User: The target is an HxlR family transcriptional regulator from the Terrabacteria group.

Target sequence: MTGRWGALIIAALVPGPVRFSGLHRQIGGISQKMLSQYLKSLVRYGLVERLVEPTVPPQVTYRLTPLGRSLAEQLCALLGWFGANTAELEAARQRHDATDSPSR

Starting nanobody, numbered sequentially: QVQLVESGGGLVQPGGSLRLSCAASGFILSKYLTTWVRQAPGKGPEWIAVIDTDGKTNRTDSTKGRFTISRDNAKNTLYLQMTSLKPEDTALYYCAKTDDDGGDDGDTYRGPGTQVTVSS

A model of the two together, with the target as the first chain:
């Protein structure tokens, strides 16, 4: 449910509310159908709020709920951990690949 | 195919009430954003009210709570209950459907409208 696209959508909403078309442009590679499906799921679980704006035609805007903002904080902390440990993680992978590749 | 047909308009005295209906065919109303819009002569279209796919509604502050949108899913019909009508409410009223991701890239269909005239 919160796979790669879910995390990207939540991250895109951290600065503030974004229109559907804005999310589609900001998250490269996601289709409109996939974006709609993920947004429905995030709304269903109370992480994102769907807002219908008073325009002609109506515009749909999304924003994080308090729970969604709490999740965004955890995701940012996790990404920060990976960023801080990138060199060590890559070094360990290179050591593993050098020993494991010759053995099988 | 897709069709929206409004009815219920007419001539009414100030203070009166009307209920507008919008019968939909060719699609299921509850799968779309559906709205009431009015347009007075020489003015641009004015958003009145919207009902979302989950049934939540929002309405313009400009009518000061006098107009209420509703939907009967069994009849596939959208309604606008209008009360305390004023001469400035005179306009062509029409319903419209918009894709549930909003009007940025989605098509919007509207009906031909029903005339509401508030005059003594």
């Amino acid at each position: 449910m919160t796979g790669r696209w879910g995390a990207l959508i939540i991250a895109a909403l951290v600065p503030g509310p974004v229109r559907f078309s804005g999310l589609h442009r900001q998250i490269g590679g996601i289709s409109q159908k996939m974006l709609s499906q993920y947004l429905k799921s995030l709304v269903r679980y109370g992480l994102v709020e769907r807002l219908v704006e008073p325009t002609v035609p109506p515009q749909v805007t999304y924003r994080l709920t308090p729970l969604g903002r709490s999740l965004a904080e955890q995701l940012c902390a996790l990404l920060g951990w990976f960023g801080a440990n990138t060199a060590e993680l890559e070094a360990a992978r290179q050591r593993h690949d050098a020993t494991d590749s010759p053995s099988r | 195919q897709v069709q929206l047909v409004e009815s219920g308009g007419g001539l009414v005295q100030p203070g009166g009430s009307l209920r507008l209906s919008c019968a939909a065919s060719g699609f299921i109303l509850s799968k779309y954003l559906t709205t009431w819009v009015r347009q007075a002569p020489g003015k641009g279209p004015e958003w009145i009210a919207v009902i979302d796919t989950d049934g939540k509604t929002n309405r313009t502050d400009s009518t000061k709570g006098r107009f209420t949108i509703s939907r009967d899913n069994a009849k596939n019909t959208l309604y606008l209950q209008m009360t305390s009508l004023k001469p400035e409410d005179t306009a062509l009223y029409y319903c419209a459907k918009t894709d549930d991701d909003g009007g940025d890239d989605g098509d919007t269909y509207r009906g031909p409208g029903t005339q509401v005239t508030v005059s003594s």

All structures and binding outcomes here are computed predictions, not measurements.

Would I regret ordering the nanobody with threonine 35 to valine and aspartate 100 to serine?

Expert: Probably; predicted binding gets worse, so the start remains the running best. In the binder, Thr35 rests on target Pro58, while Asp100 forms a salt bridge with target Lys40 and a backbone hydrogen bond to Arg50. Serine lacks that charge, though this candidate has no reliable pose to inspect.

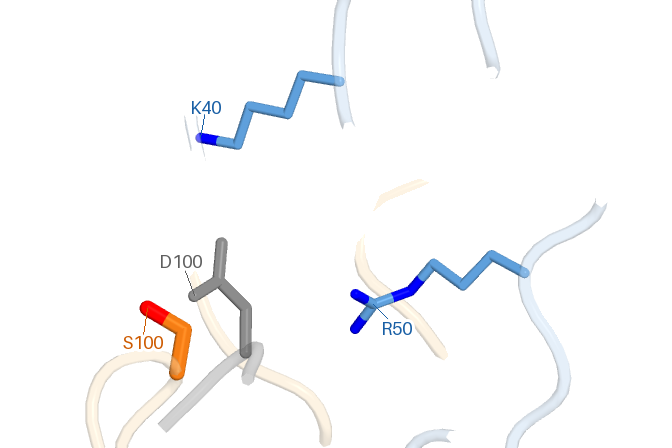
Aspartate 100 to serine overlaid on the earlier pose, with the old side chain gray, the new orange, and target Lys40 and Arg50 blue. In every panel, a dashed line is a polar contact in that particular model; the text follows the consensus of the predictions, so the two can differ.

User: Does threonine 35 to phenylalanine with aspartate 100 to tyrosine hurt or help?

Expert: It hurts predicted binding, and no pose is dependable. The acid facing target Lys40 is gone again, and phenylalanine may crowd Pro58.

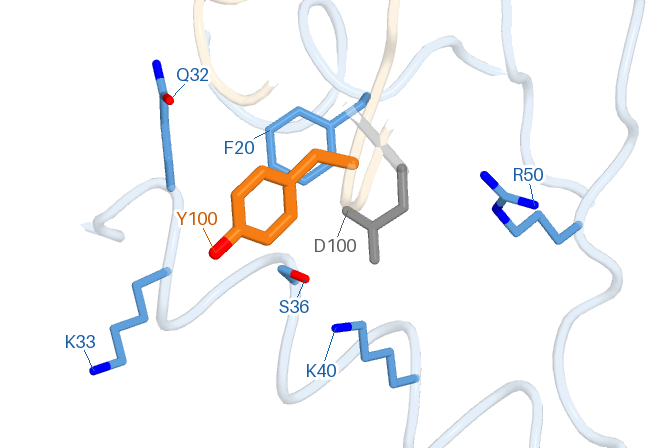
Aspartate 100 to tyrosine, with target Lys40 and Arg50.

User: With threonine 98 to isoleucine and aspartate 100 to glutamate, would binding get stronger?

Expert: No, it is predicted to stay about the same. The binder docks differently, with Ile98 still against target Pro58. Its Glu100 keeps the backbone bond to target Arg50 but not the Lys40 salt bridge.

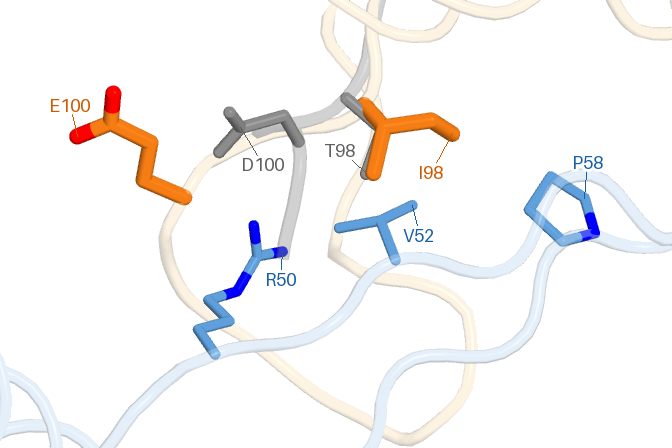
Threonine 98 to isoleucine and aspartate 100 to glutamate in the new pose, with target Arg50 and Pro58.

User: Would I regret aspartate 52 to leucine with aspartate 100 to glutamate?

Expert: Probably; predicted binding is far worse, without a credible pose. Binder Asp52, in CDR2, pairs with target Arg50 and touches Val52. Leucine cannot form that salt bridge, a likely cost.

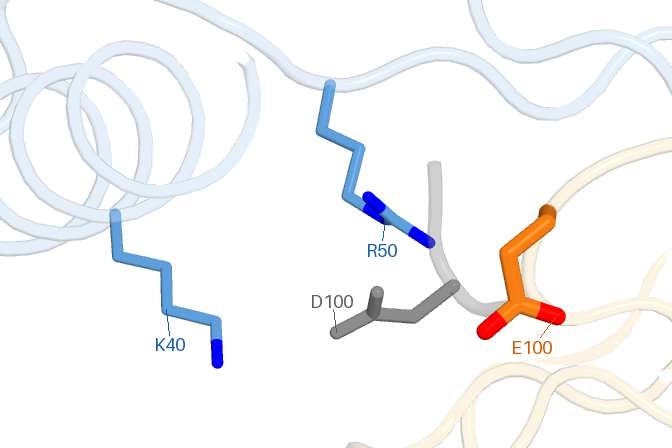
Aspartate 100 to glutamate on the earlier pose, with target Lys40 and Arg50.

User: Say whether glycine 102 to tyrosine with aspartate 105 to phenylalanine hurts or helps.

Expert: It hurts in the prediction, leaving placement uncertain. In CDR3, Gly102 only grazes target Pro58 and Val60, and binder Asp105 skims target Ser21 and Gln32. Such light contacts don't explain the loss.

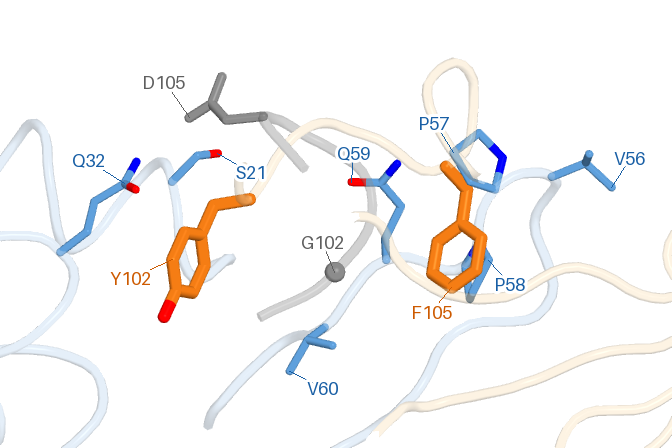
Glycine 102 to tyrosine and aspartate 105 to phenylalanine on the earlier pose, with target Ser21 and Pro58.

User: Would threonine 35 to valine with aspartate 52 to glycine strengthen binding?

Expert: No, modelled binding weakens, with no settled pose. Valine might still reach target Pro58, but glycine has no side chain to offer Arg50 or Val52.

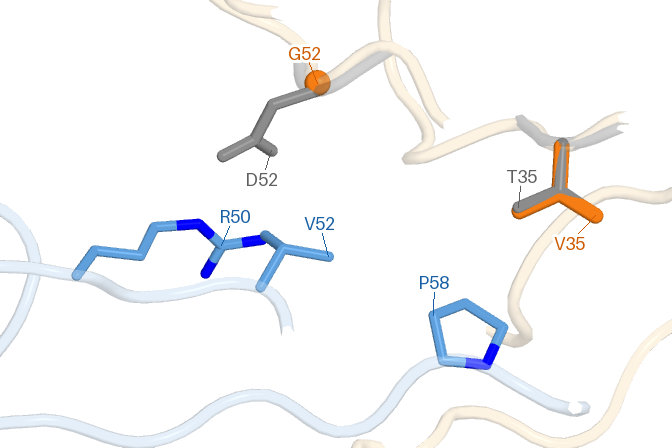
Threonine 35 to valine and aspartate 52 to glycine on the earlier pose, with target Arg50 and Pro58.

User: Would I regret leucine 33 to isoleucine with aspartate 101 to lysine?

Expert: No, predicted binding improves, making this the running best. In CDR1, Ile33 keeps leucine's contact with target Pro58 but drops Val52. Binder Lys101 lies against target Phe20, as aspartate did, and its longer hydrocarbon stem may suit the ring better. The hydrogen bond to target Ser21 passes from binder Asp104 to Asp105. Neither substitution can be credited alone.

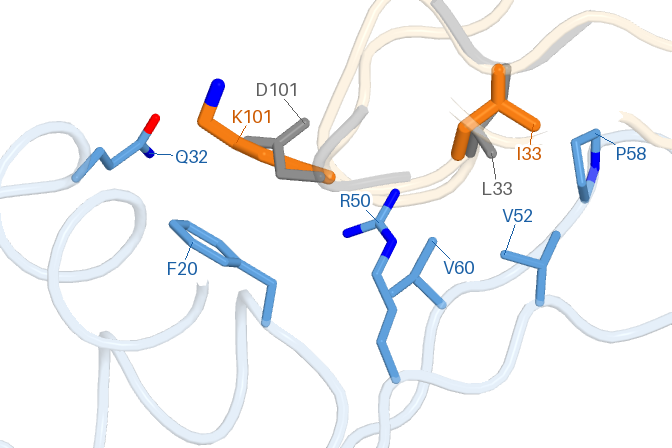
Leucine 33 to isoleucine and aspartate 101 to lysine, with target Phe20 and Pro58.

User: Does lysine 101 to leucine with threonine 108 to tryptophan hurt or help?

Expert: It hurts predicted binding. Binder Leu101 still meets target Phe20, and the tryptophan adds target Val56 to threonine's Pro57 contact. The bond to target Ser21 returns to binder Asp104. Nothing here clearly explains the decline.

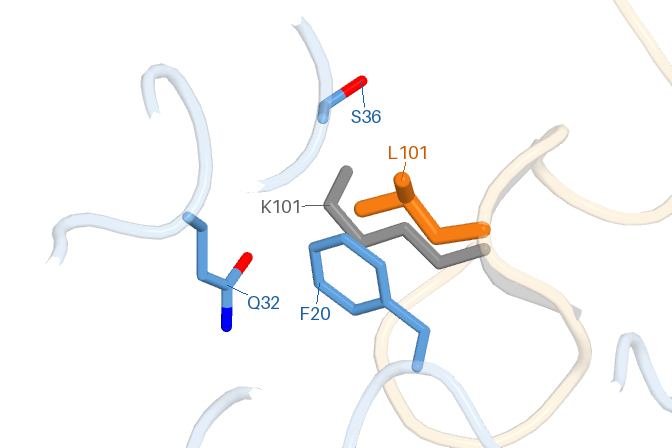
Lysine 101 to leucine, with target Phe20, Gln32 and Ser36.

User: Would aspartate 52 to glutamate with aspartate 104 to tyrosine strengthen binding?

Expert: No, it is expected to weaken greatly, with no trustworthy pose. Binder Asp104 pairs with target Arg19 and hydrogen-bonds to Gln59, and tyrosine removes its charge. Glutamate stays acidic but may be too long for pairing with target Arg50.

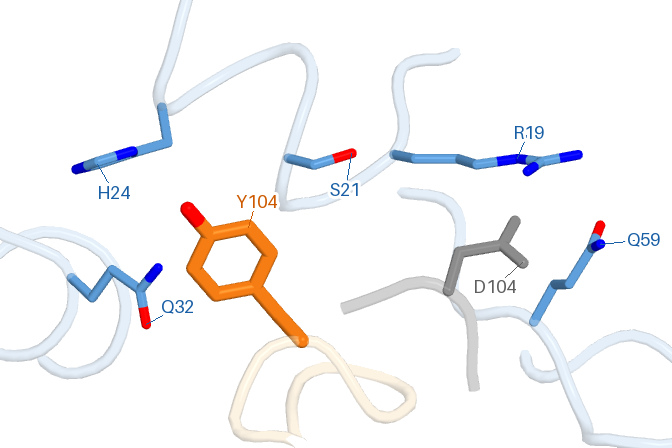
Aspartate 104 to tyrosine on the earlier pose, with target Arg19 and Gln59.

User: Would I regret isoleucine 33 to leucine with lysine 101 to tyrosine?

Expert: Probably; predicted binding is far worse. Binder Leu33 regains target Val52, but the pose shifts and the tyrosine meets target Ser36 instead of Phe20. Binder Asp52 and Asp105 lose, respectively, their packing against target Val52 and hydrogen bond to Ser21.

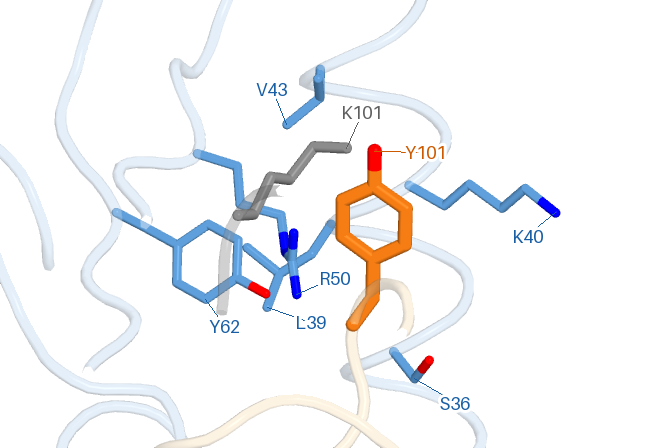
Lysine 101 to tyrosine in the new pose, with target Ser36 and Lys40.

User: Does aspartate 100 to glutamate with aspartate 105 to glutamine hurt or help?

Expert: It helps predicted binding, and both substitutions join the running best. Binder Glu100 keeps the links to target Lys40 and Arg50. The glutamine leaves target Ser21 for Phe20, while binder Asp104 recovers the Ser21 bond and binder Gly103 gains a backbone bond to target Gln59. CDR3 may therefore sit better overall.

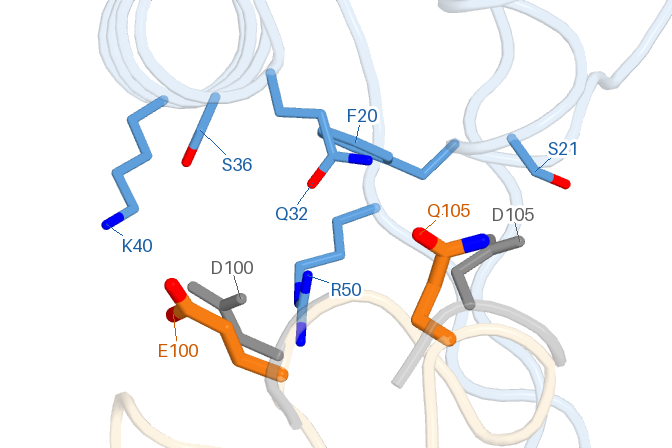
Aspartate 100 to glutamate and aspartate 105 to glutamine, with target Phe20 and Lys40.

User: Would lysine 56 to aspartate with lysine 101 to phenylalanine strengthen binding?

Expert: No, computed binding weakens. Binder Lys56 brushes target Arg50, whereas aspartate finds no lasting partner. Phenylalanine keeps target Phe20 and adds Ser36, so the contacts offer little explanation.

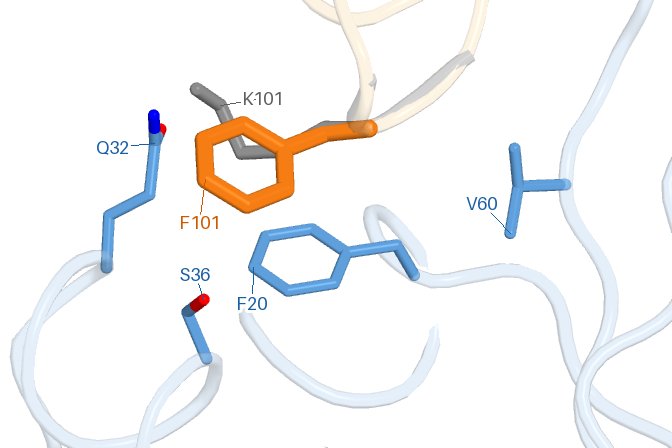
Lysine 101 to phenylalanine, with target Phe20 and Ser36.

User: Would I regret glutamate 100 to tyrosine with glycine 102 to tryptophan?

Expert: Probably; predicted binding falls sharply and the pose is unresolved. Tyrosine cannot keep the salt bridge to target Lys40, and tryptophan may not fit where glycine skirts target Pro58, Gln59 and Val60.

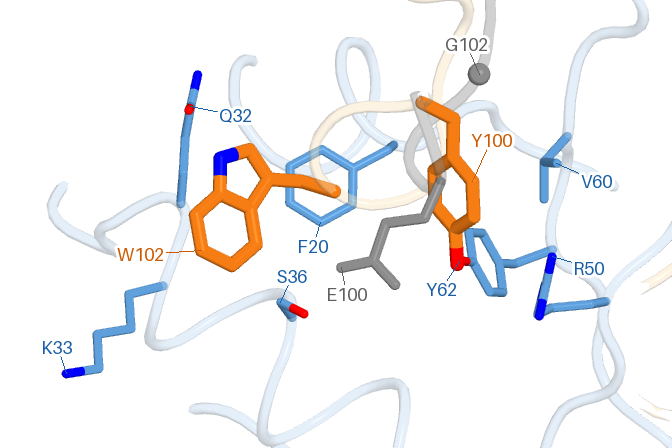
Glutamate 100 to tyrosine and glycine 102 to tryptophan, with target Arg50 and Val60.

User: Does isoleucine 33 to tryptophan with glycine 103 to threonine hurt or help?

Expert: It hurts badly in the prediction, with no convincing pose. Binder Ile33 rests on target Pro58, and the backbone of binder Gly103 bonds to target Gln59 and the Pro58 backbone. Added bulk could disrupt this close approach.

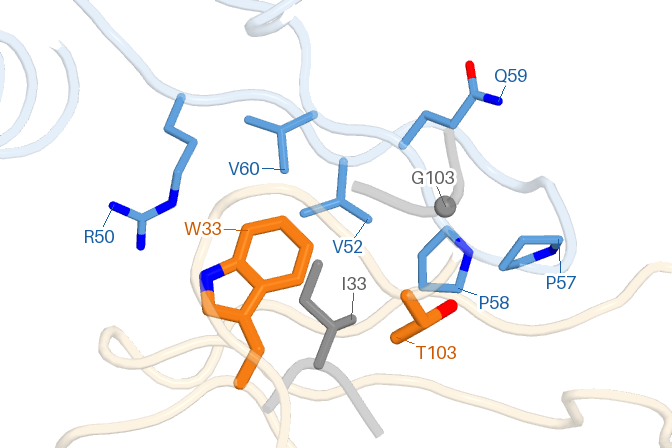
Isoleucine 33 to tryptophan and glycine 103 to threonine, with target Pro58 and Gln59.

User: Would valine 50 to histidine with glutamine 105 to threonine strengthen binding?

Expert: Yes, predicted binding gets stronger, and this becomes the running best. Binder His50 and Thr105 retain the contacts with target Val52 and Phe20, respectively. Binder Trp47 gains target Thr55 and binder Lys101 gains target Gln32, though binder Thr35 leaves target Pro58. The benefit may be indirect, from either substitution.

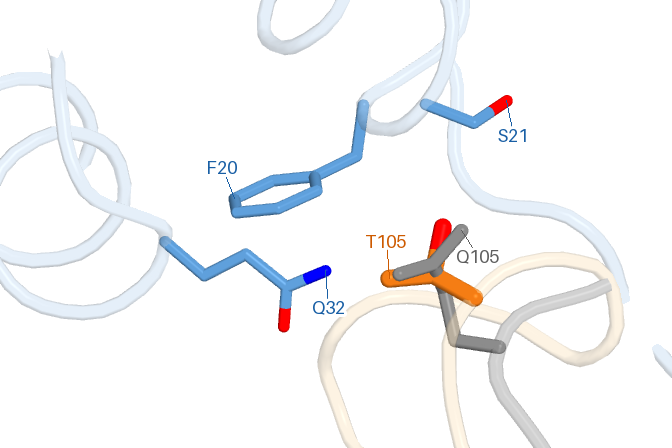
Glutamine 105 to threonine, with target Phe20, Ser21 and Gln32.

User: Would I regret aspartate 104 to tyrosine with threonine 105 to leucine?

Expert: Probably; modelled binding is far worse. Binder Asp104 links target Arg19, Ser21 and Gln59, whereas tyrosine merely grazes Gln59. Leucine loses target Phe20, and neighboring contacts with target Gln32 and Gln59 disappear. Dismantling this polar network is a plausible cause.

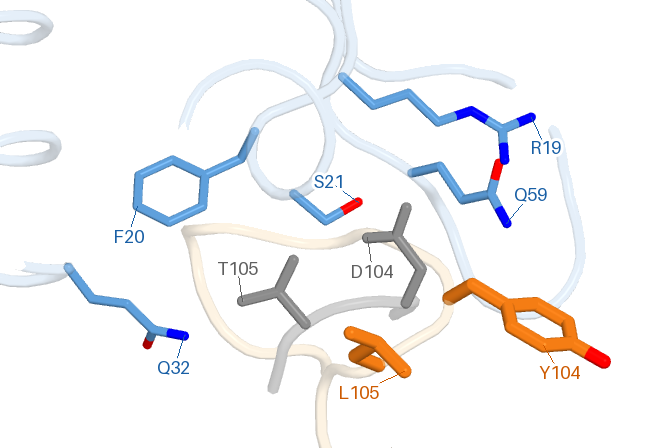
Aspartate 104 to tyrosine and threonine 105 to leucine, with target Arg19, Phe20 and Gln59.

User: Does asparagine 58 to isoleucine with threonine 105 to tyrosine hurt or help?

Expert: It hurts predicted binding. Binder position 58 trades a faint touch on target Pro54 for one on Val52. Tyrosine keeps target Phe20 and adds Ser21, Gln32 and a hydrogen bond to His24, while binder Lys101 loses target Gln32. More contacts need not mean a better fit.

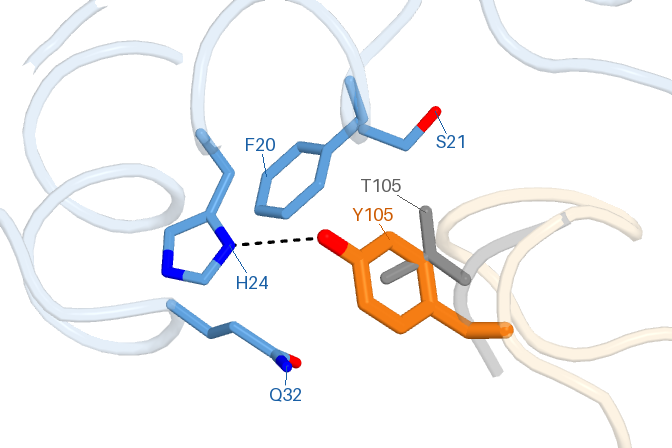
Threonine 105 to tyrosine, with target Phe20, His24 and Gln32.

User: Would aspartate 52 to serine with glycine 103 to tyrosine strengthen binding?

Expert: No, it is predicted to weaken greatly. Serine reduces the salt bridge with target Arg50 to a hydrogen bond. Tyrosine keeps the backbone bond to target Pro58 and leans on Pro57 and Gln59, but binder positions 103 and 104 both lose their bonds to Gln59.

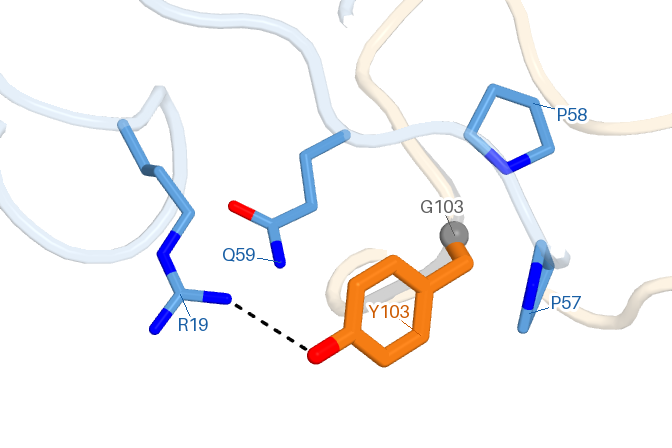
Glycine 103 to tyrosine, with target Pro57, Pro58 and Gln59.

User: Which candidate is best overall?

Expert: The one carrying Ile33, His50, Glu100, Lys101 and Thr105. It is predicted to bind far better than the start, with moderate confidence in its interface.

Its sequence: QVQLVESGGGLVQPGGSLRLSCAASGFILSKYITTWVRQAPGKGPEWIAHIDTDGKTNRTDSTKGRFTISRDNAKNTLYLQMTSLKPEDTALYYCAKTDEKGGDTGDTYRGPGTQVTVSS

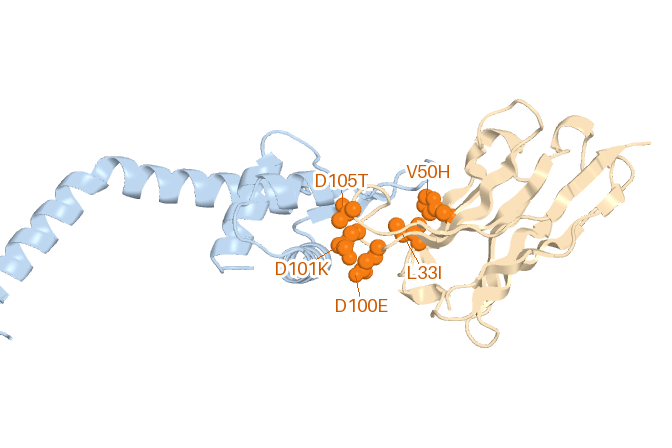
The final complex, with the target pale blue, the binder pale orange, and side chains differing from the start as orange spheres.

User: What does this target want from a binder?

Expert: The predictions favor acids facing its basic residues: binder Asp52, Glu100 and Asp104 against target Arg50, Lys40 and Arg19, respectively. They also favor packing along the target's largely nonpolar stretch from Val52 to Pro58, supplied by binder Ile33, His50, Thr98 and Thr108, plus framework Val37, Pro45 and Trp47. Beside target Phe20, they prefer lysine at binder position 101 and a modest polar residue such as threonine at 105. Binder Gly102 and Gly103 probably let CDR3 approach the target backbone closely.

The predictions disfavor removing those acids, replacing Thr35 with a hydrophobic residue, enlarging either glycine, or putting leucine or aromatics at 101 or 105. Because the substitutions come in pairs, each single-position preference remains an inference.